The target was a flavin reductase like domain-containing protein from unclassified Elusimicrobiota, and the starting design was a 74-residue minibinder.

Target sequence: MDDLCRALTGGGAFLVVQDPAGKPNPMTIGWGMVGVVWGMPMMTVLVRPSRFTFGLIERAPRWSVCVPLGKMEKALAYCGSHSGRDCDKLARCKLKAAPGLLPEVSVLEGCDLFYECETVHKNDVLRERLASSVRQQYYPAEDFHTLYFGKILYSYAR

Starting design: SNPYEPVERTFEFEFEGEKFRVPVRLRRDFVDSKGERRVLLVFFEKDGKNYLLTIIVENGKISLEVYDLSKYPN

Predicted starting complex, target first:
Amino acid sequence: MDDLCRALTGGGAFLVVQDPAGKPNPMTIGWGMVGVVWGMPMMTVLVRPSRFTFGLIERAPRWSVCVPLGKMEKALAYCGSHSGRDCDKLARCKLKAAPGLLPEVSVLEGCDLFYECETVHKNDVLRERLASSVRQQYYPAEDFHTLYFGKILYSYAR
Amino acid sequence: SNPYEPVERTFEFEFEGEKFRVPVRLRRDFVDSKGERRVLLVFFEKDGKNYLLTIIVENGKISLEVYDLSKYPN
Repeated sequence: MDDLCRALTGGGAFLVVQDPAGKPNPMTIGWGMVGVVWGMPMMTVLVRPSRFTFGLIERAPRWSVCVPLGKMEKALAYCGSHSGRDCDKLARCKLKAAPGLLPEVSVLEGCDLFYECETVHKNDVLRERLASSVRQQYYPAEDFHTLYFGKILYSYAR
Repeated sequence: SNPYEPVERTFEFEFEGEKFRVPVRLRRDFVDSKGERRVLLVFFEKDGKNYLLTIIVENGKISLEVYDLSKYPN
């Protein structure tokens, strides 16, 4: 069963990226994919250039996706609508971070599923390659996502 | 002890006639499962091939499953 798909269609999951000082920053993601690409287990996440996480993930090739199956709804809502640039989301949401299995990766305590990833490719969503209905519905401000393809080095549950 | 501090443990096994030694980082409490099944999936590369090592702990027993990801190209 793809519990990631259930979480994403519900309240989302956390994309967690460390800042240059090693401080973890969570961002809620509602879209993502898990599969096999280039012979590797692959996590694909999407980040808009307007999000604080964009600058972080552009510089930090290792990150995690932490999935809180059926819980943490208020934290997911907050981390999806607030910038880590302006506040400490961990403190505001009472989220506790812990070291991941990989160096330079943090995870969020209390989540149920964990994917620790390293970026191997990125690609921009291109206006001219989107179906017009998708562009109109999800990109009215033309803030097109960048797709980050991260090989999954470790995958585990709580 | 700190259950979130990872430790390195090397898993040794044979797969399709070849011997493997795979260093894996894991939580200290990974093997102390109290009846719950725990699963860690580890991607690793060896001799230009890609593999997935599945480490399963259930009822105090460790079992390993290995998959050759390079065997099924796109």

The binder's third strand paired with a target strand, L41 and F43 making backbone hydrogen bonds to target S155 and L153. Binder L40 lay against target Y154 and Y156, V42 against target Y154, and F43 against target M40, P41 and L153. Binder P6, R25 and R27 met the target loop around L101. All structures were computed, and each effect came from comparing predicted interfaces rather than from measurement.

## Variant 1

Together, Y4F, L26E, R27I and L40Q made predicted binding much weaker, leaving no reliable pose. Binder R27 had hydrogen-bonded to the backbone of target P99, and L40 had covered target Y154 and Y156. Losing arginine or making position 40 polar may have hurt, but neither was isolated.

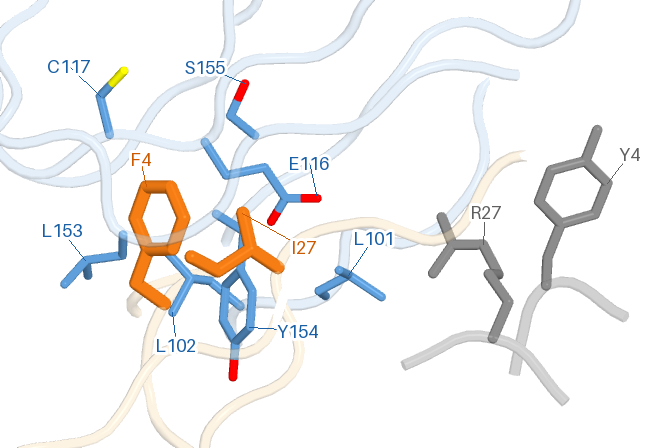
Y4F and R27I overlaid on the earlier pose near target L101 and Y154, with old side chains gray, new ones orange and target residues blue. Here and below, any dashes link polar atoms that lie close in one sampled model; a bond that most other predictions lack is treated as absent in the text.

## Variant 2

With Y4N, R27F and L69S, computed binding went down sharply, and the binder could not be placed confidently. Loop residues Y4 and L69 had only grazed the target. Phenylalanine cannot supply R27's hydrogen bond to target P99, which may have contributed.

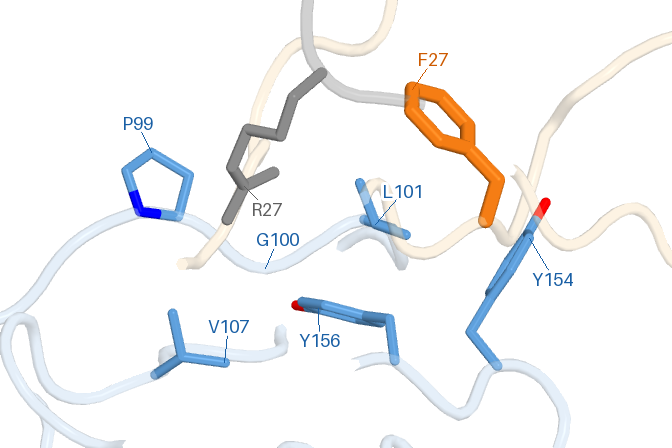
R27F on the earlier pose, near target P99 and L101.

## Variant 3

P6R alone was predicted to be severely damaging. This first-strand proline had rested on target L101, and no dependable pose remained without it. A flexible, charged side chain perhaps replaced the compact ring poorly in this background.

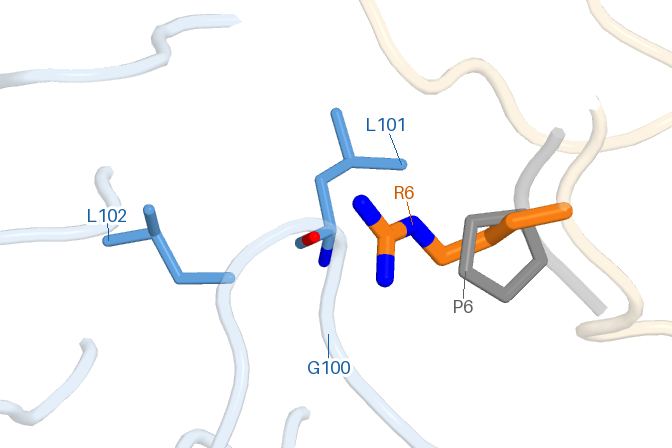
P6R on the earlier pose, beside target G100 and L101.

## Variant 4

The variant carrying L41Y, V42E and L69V was far less likely to bind, by the model, and had no settled pose. Binder L41 had paired with target S155 through its backbone, while V42 lay on target Y154. A charge against that ring was one plausible cause.

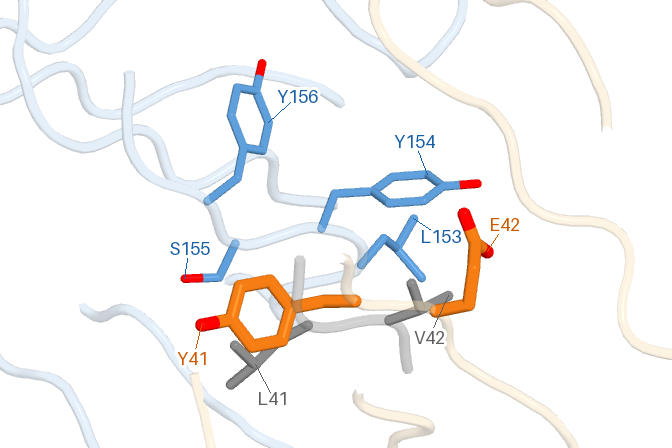
L41Y and V42E on the earlier pose, along target L153 to Y156.

## Variant 5

R25V, in the second strand, was predicted to diminish binding greatly. Arginine had hydrogen-bonded to the backbone of target L101, which a valine side chain cannot do. No reliable pose emerged, suggesting that the starting interface depended on this bond.

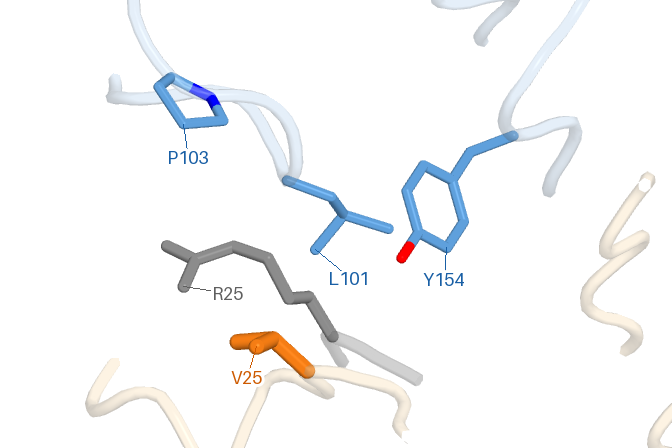
R25V on the earlier pose, near target L101 and Y154.

## Variant 6

Predicted binding was much weaker with R25W, and the placement became uncertain. A large aromatic side chain apparently could not replace arginine's bond to target L101 either.

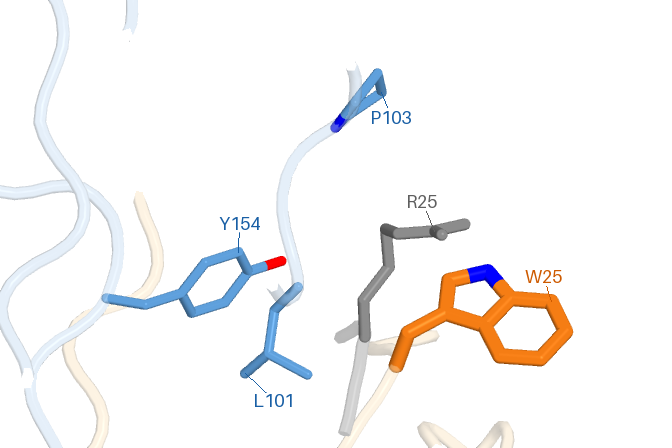
R25W with target L101, P103 and Y154.

## Variant 7

R27Y was predicted to boost binding greatly and became the running best. The second-strand tyrosine kept the hydrogen bond to target P99 and the packing on target L101, while adding both packing and a hydrogen bond with target Y156. A ring tipped with a hydroxyl seemed well suited to this partly nonpolar, partly polar site. Nearby, binder P3 gained a backbone hydrogen bond to target R158, and Y4 settled against target V107 and R158.

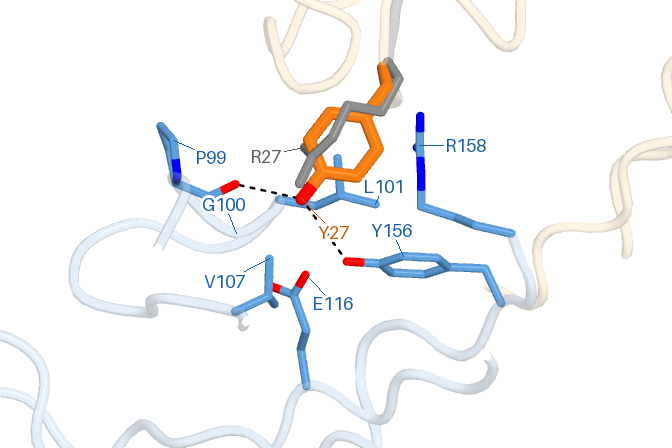
R27Y among target P99, L101 and Y156.

## Variant 8

Adding V42F to the R27Y design sent computed binding far down, with no trustworthy pose. Valine had sat against target Y154, and the larger ring may not have fitted among its neighbours in this design.

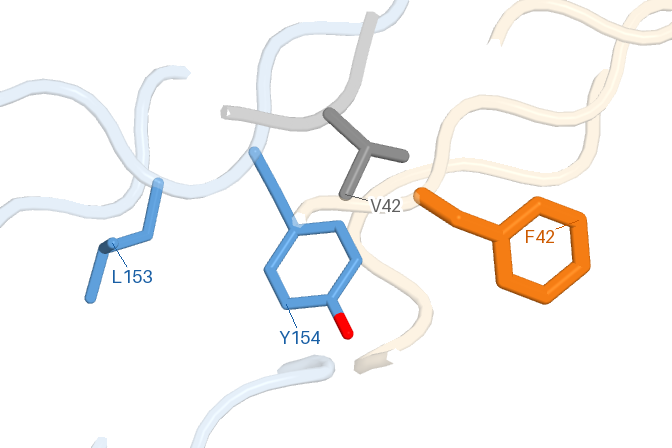
V42F on the earlier pose, beside target L153 and Y154.

## Variant 9

L26M, Y27E, F30L and L40Y were jointly predicted to be highly damaging, and no pose was convincing. Binder L26 and F30 had made only glancing contacts, whereas Y27 and L40 both pressed on target Y156. Removing one ring and crowding in another may have disrupted that patch.

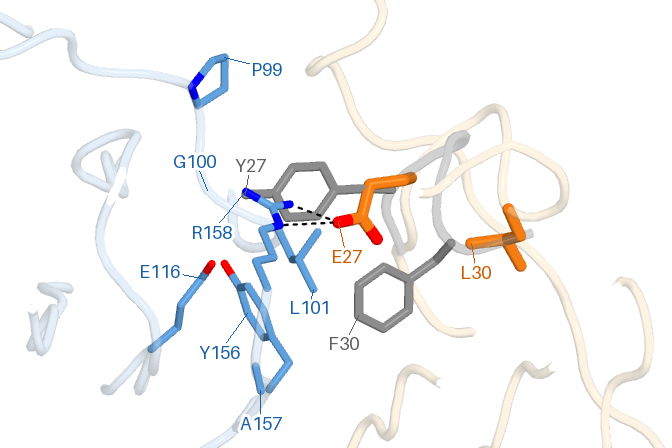
Y27E and F30L near target L101, Y156 and R158.

## Variant 10

Y4A, R25Y, D29V and R38D left the design much less likely to bind, by the model, and without a clear pose. Binder Y4 had lain across target A98, V107, E109 and R158, and helix residue D29 had formed a salt bridge with target R158. The substitutions removed that ring, that charge and the arginine bonded to target L101, so no single loss could be blamed.

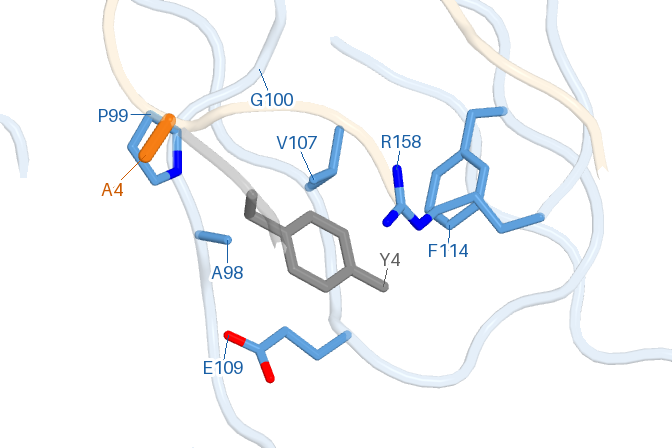
Y4A on the earlier pose, near target A98, V107 and R158.

## Variant 11

R25V, now in the R27Y background, gave weaker predicted binding. Valine lost the hydrogen bond to target L101 but kept the packing there and the backbone bond to target Y154. Unlike in variant 5, the pose survived, probably supported by binder Y27.

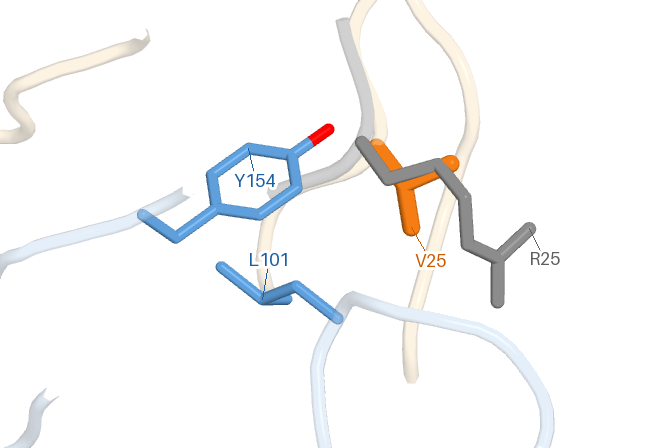
R25V with target L101 and Y154.

## Variant 12

When P6R was added to the R27Y design, computed binding fell steeply and no reliable pose remained. Proline had only brushed target P99, G100 and L101 here, so its contacts did not explain the size of the loss.

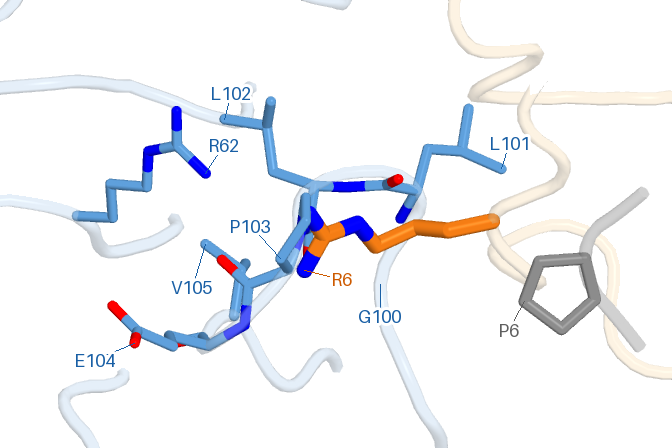
P6R on the earlier pose, near target G100 to V105.

## Variant 13

The combination of P6R, R25V, L41R and V42F was predicted to be advantageous, and all four joined R27Y in the running best. Binder R6 lay on target P99 and hydrogen-bonded to the backbone of target G100. Binder V25 and R41 kept their backbone bonds to target Y154 and S155, although position 25 lost its contacts with target L101. Binder F42 stayed on target Y154, now joined by binder V24.

Three of these substitutions had been damaging alone, so their effects evidently depended on one another or on L41R, which was never tested singly.

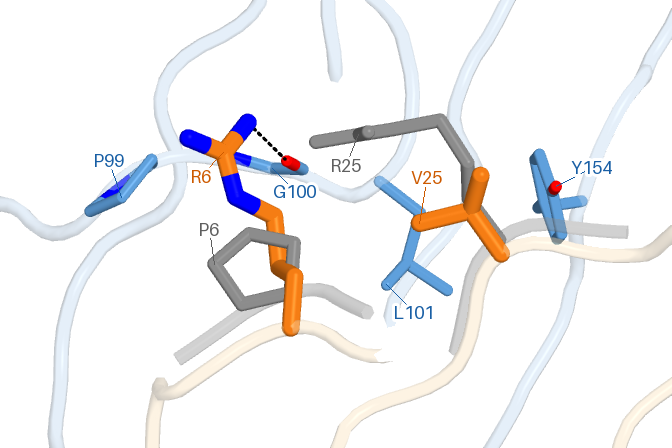
R25V and P6R with target P99, G100, L101 and Y154.

## Variant 14

Y4R, R6N, V25F and Y27M made predicted binding far weaker, with no credible pose. Methionine could not reproduce Y27's hydrogen bonds to target P99 and Y156, and R4 would bring positive charge near target R158. Either might have contributed.

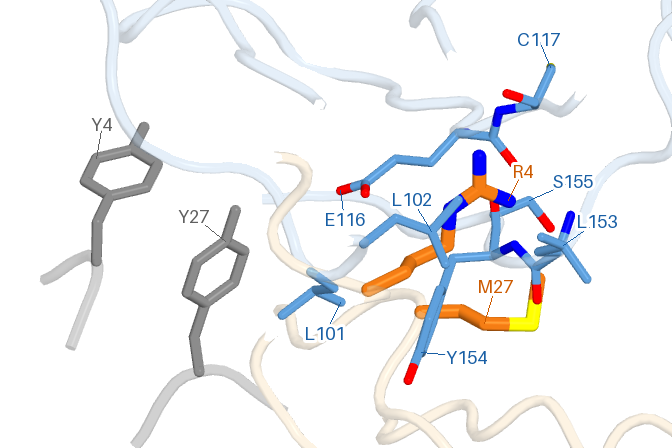
Y4R and Y27M on the earlier pose, with target L101 and Y154.

## Variant 15

Computed binding went up with F43Y, V66P and N74Q, and this variant became the running best. Binder Y43 kept phenylalanine's packing on target M40, P41 and L153 and its backbone pairing, while binder N50 gained packing on target G39. Positions 66 and 74 had no steady target contact before or after, so the source of the gain remained unclear.

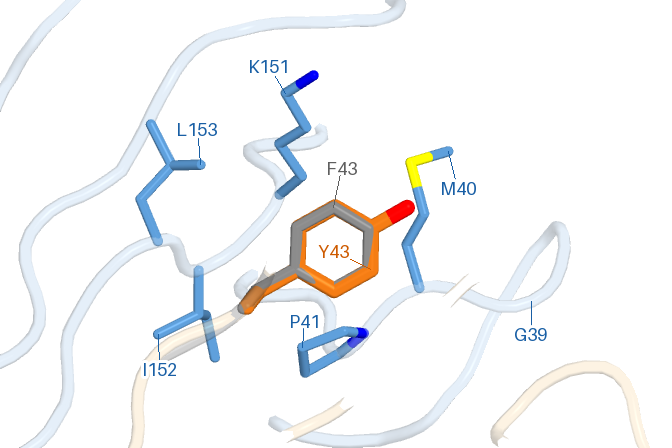
F43Y with target M40, P41 and L153.

## Variant 16

Y27P was predicted to diminish binding. Proline still touched target L101 but lost the hydrogen bond to target P99 and both interactions with target Y156, and binder R6 came off target P99. A new hydrogen bond from binder Y4 to the backbone of target G110 apparently did not compensate.

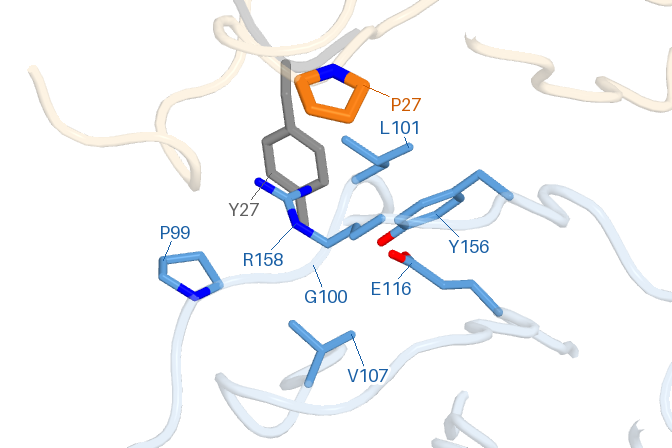
Y27P among target P99, L101 and Y156.

## Variant 17

With R41Q, Y43F and D68N, the design was far less likely to bind, by the model. The pose shifted, positions 41 and 43 lost their strand pairing, and binder N50 no longer rested on target G39. Position 68 had no steady contact in either pose, and F43 had served in earlier designs, so the contacts did not explain the shift.

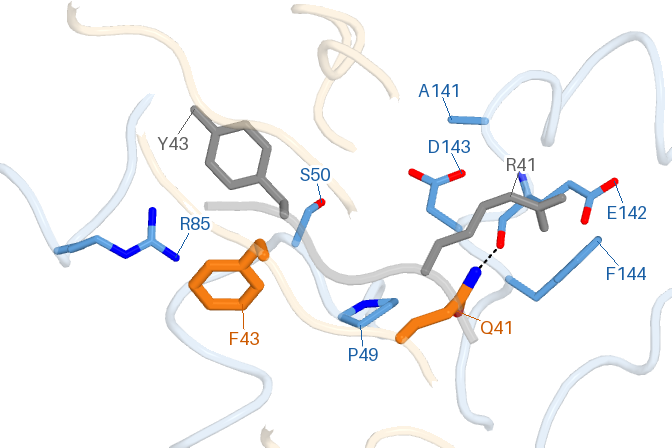
Y43F and R41Q, with the old binder laid onto the new pose, near target P49, R85 and F144.

## Variant 18

R6A, R41F and Y43Q together were predicted to be very damaging, leaving the placement unresolved. Alanine could not make R6's side-chain bond to target G100, and glutamine lacked the ring that had covered target M40, P41 and L153. Both losses were plausible causes, though neither was separated from R41F.

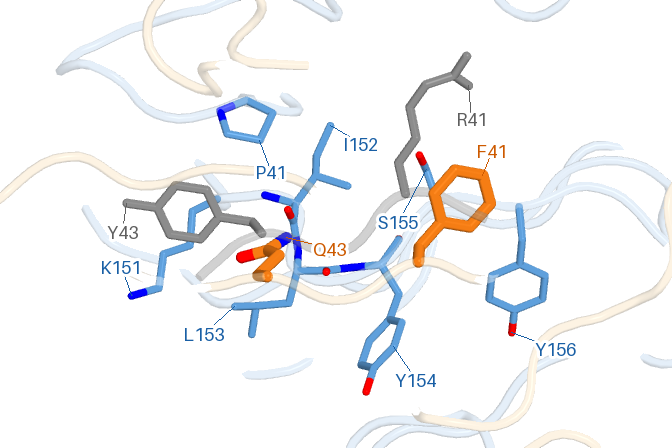
Y43Q and R41F on the earlier pose, near target P41, L153 and S155.

## The final design

The best design was variant 15, which carried P6R, R25V, R27Y, L41R, V42F, F43Y, V66P and N74Q. Its interface was confidently modelled, and its predicted binding was much stronger than that of the starting design.

Final sequence: SNPYERVERTFEFEFEGEKFRVPVVLYRDFVDSKGERRVLRFYFEKDGKNYLLTIIVENGKISLEPYDLSKYPQ

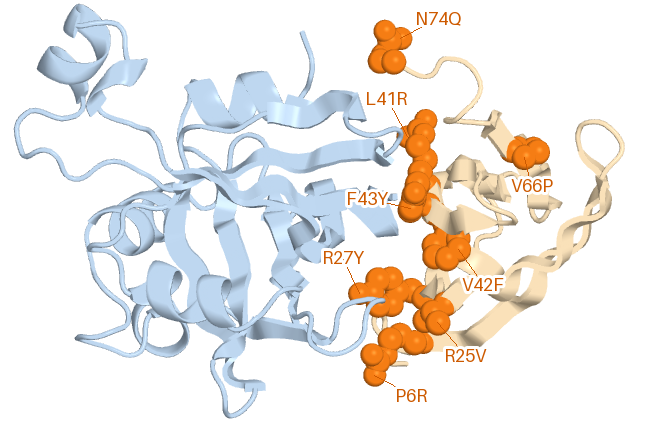
The final complex, with the target pale blue, the binder pale orange and side chains that differ from the start as orange spheres.

The predictions favored a binder strand paired with target L153 and S155 through the backbone at positions 43 and 41. Around it they favored nonpolar cover for target Y154 and Y156, supplied by binder V24, L40 and F42, and an aromatic ring at position 43 over target M40, P41 and L153. The clearest preference was for tyrosine at position 27, which combined packing and hydrogen bonding across target P99, L101 and Y156. At the edges, the best design placed Y4 against target A98, E109 and R158, bonded R6 to target G100, and paired acidic D29 and E45 with target R158 and K151, although their separate contributions were not established.

The predictions argued against replacing binder Y27 and, less certainly because the substitutions came in groups, against removing Y4 or putting glutamine or glutamate at the packing positions 40, 42 and 43. Binder R6, V25 and F42 were favored when introduced together with R41, and each was disfavored alone.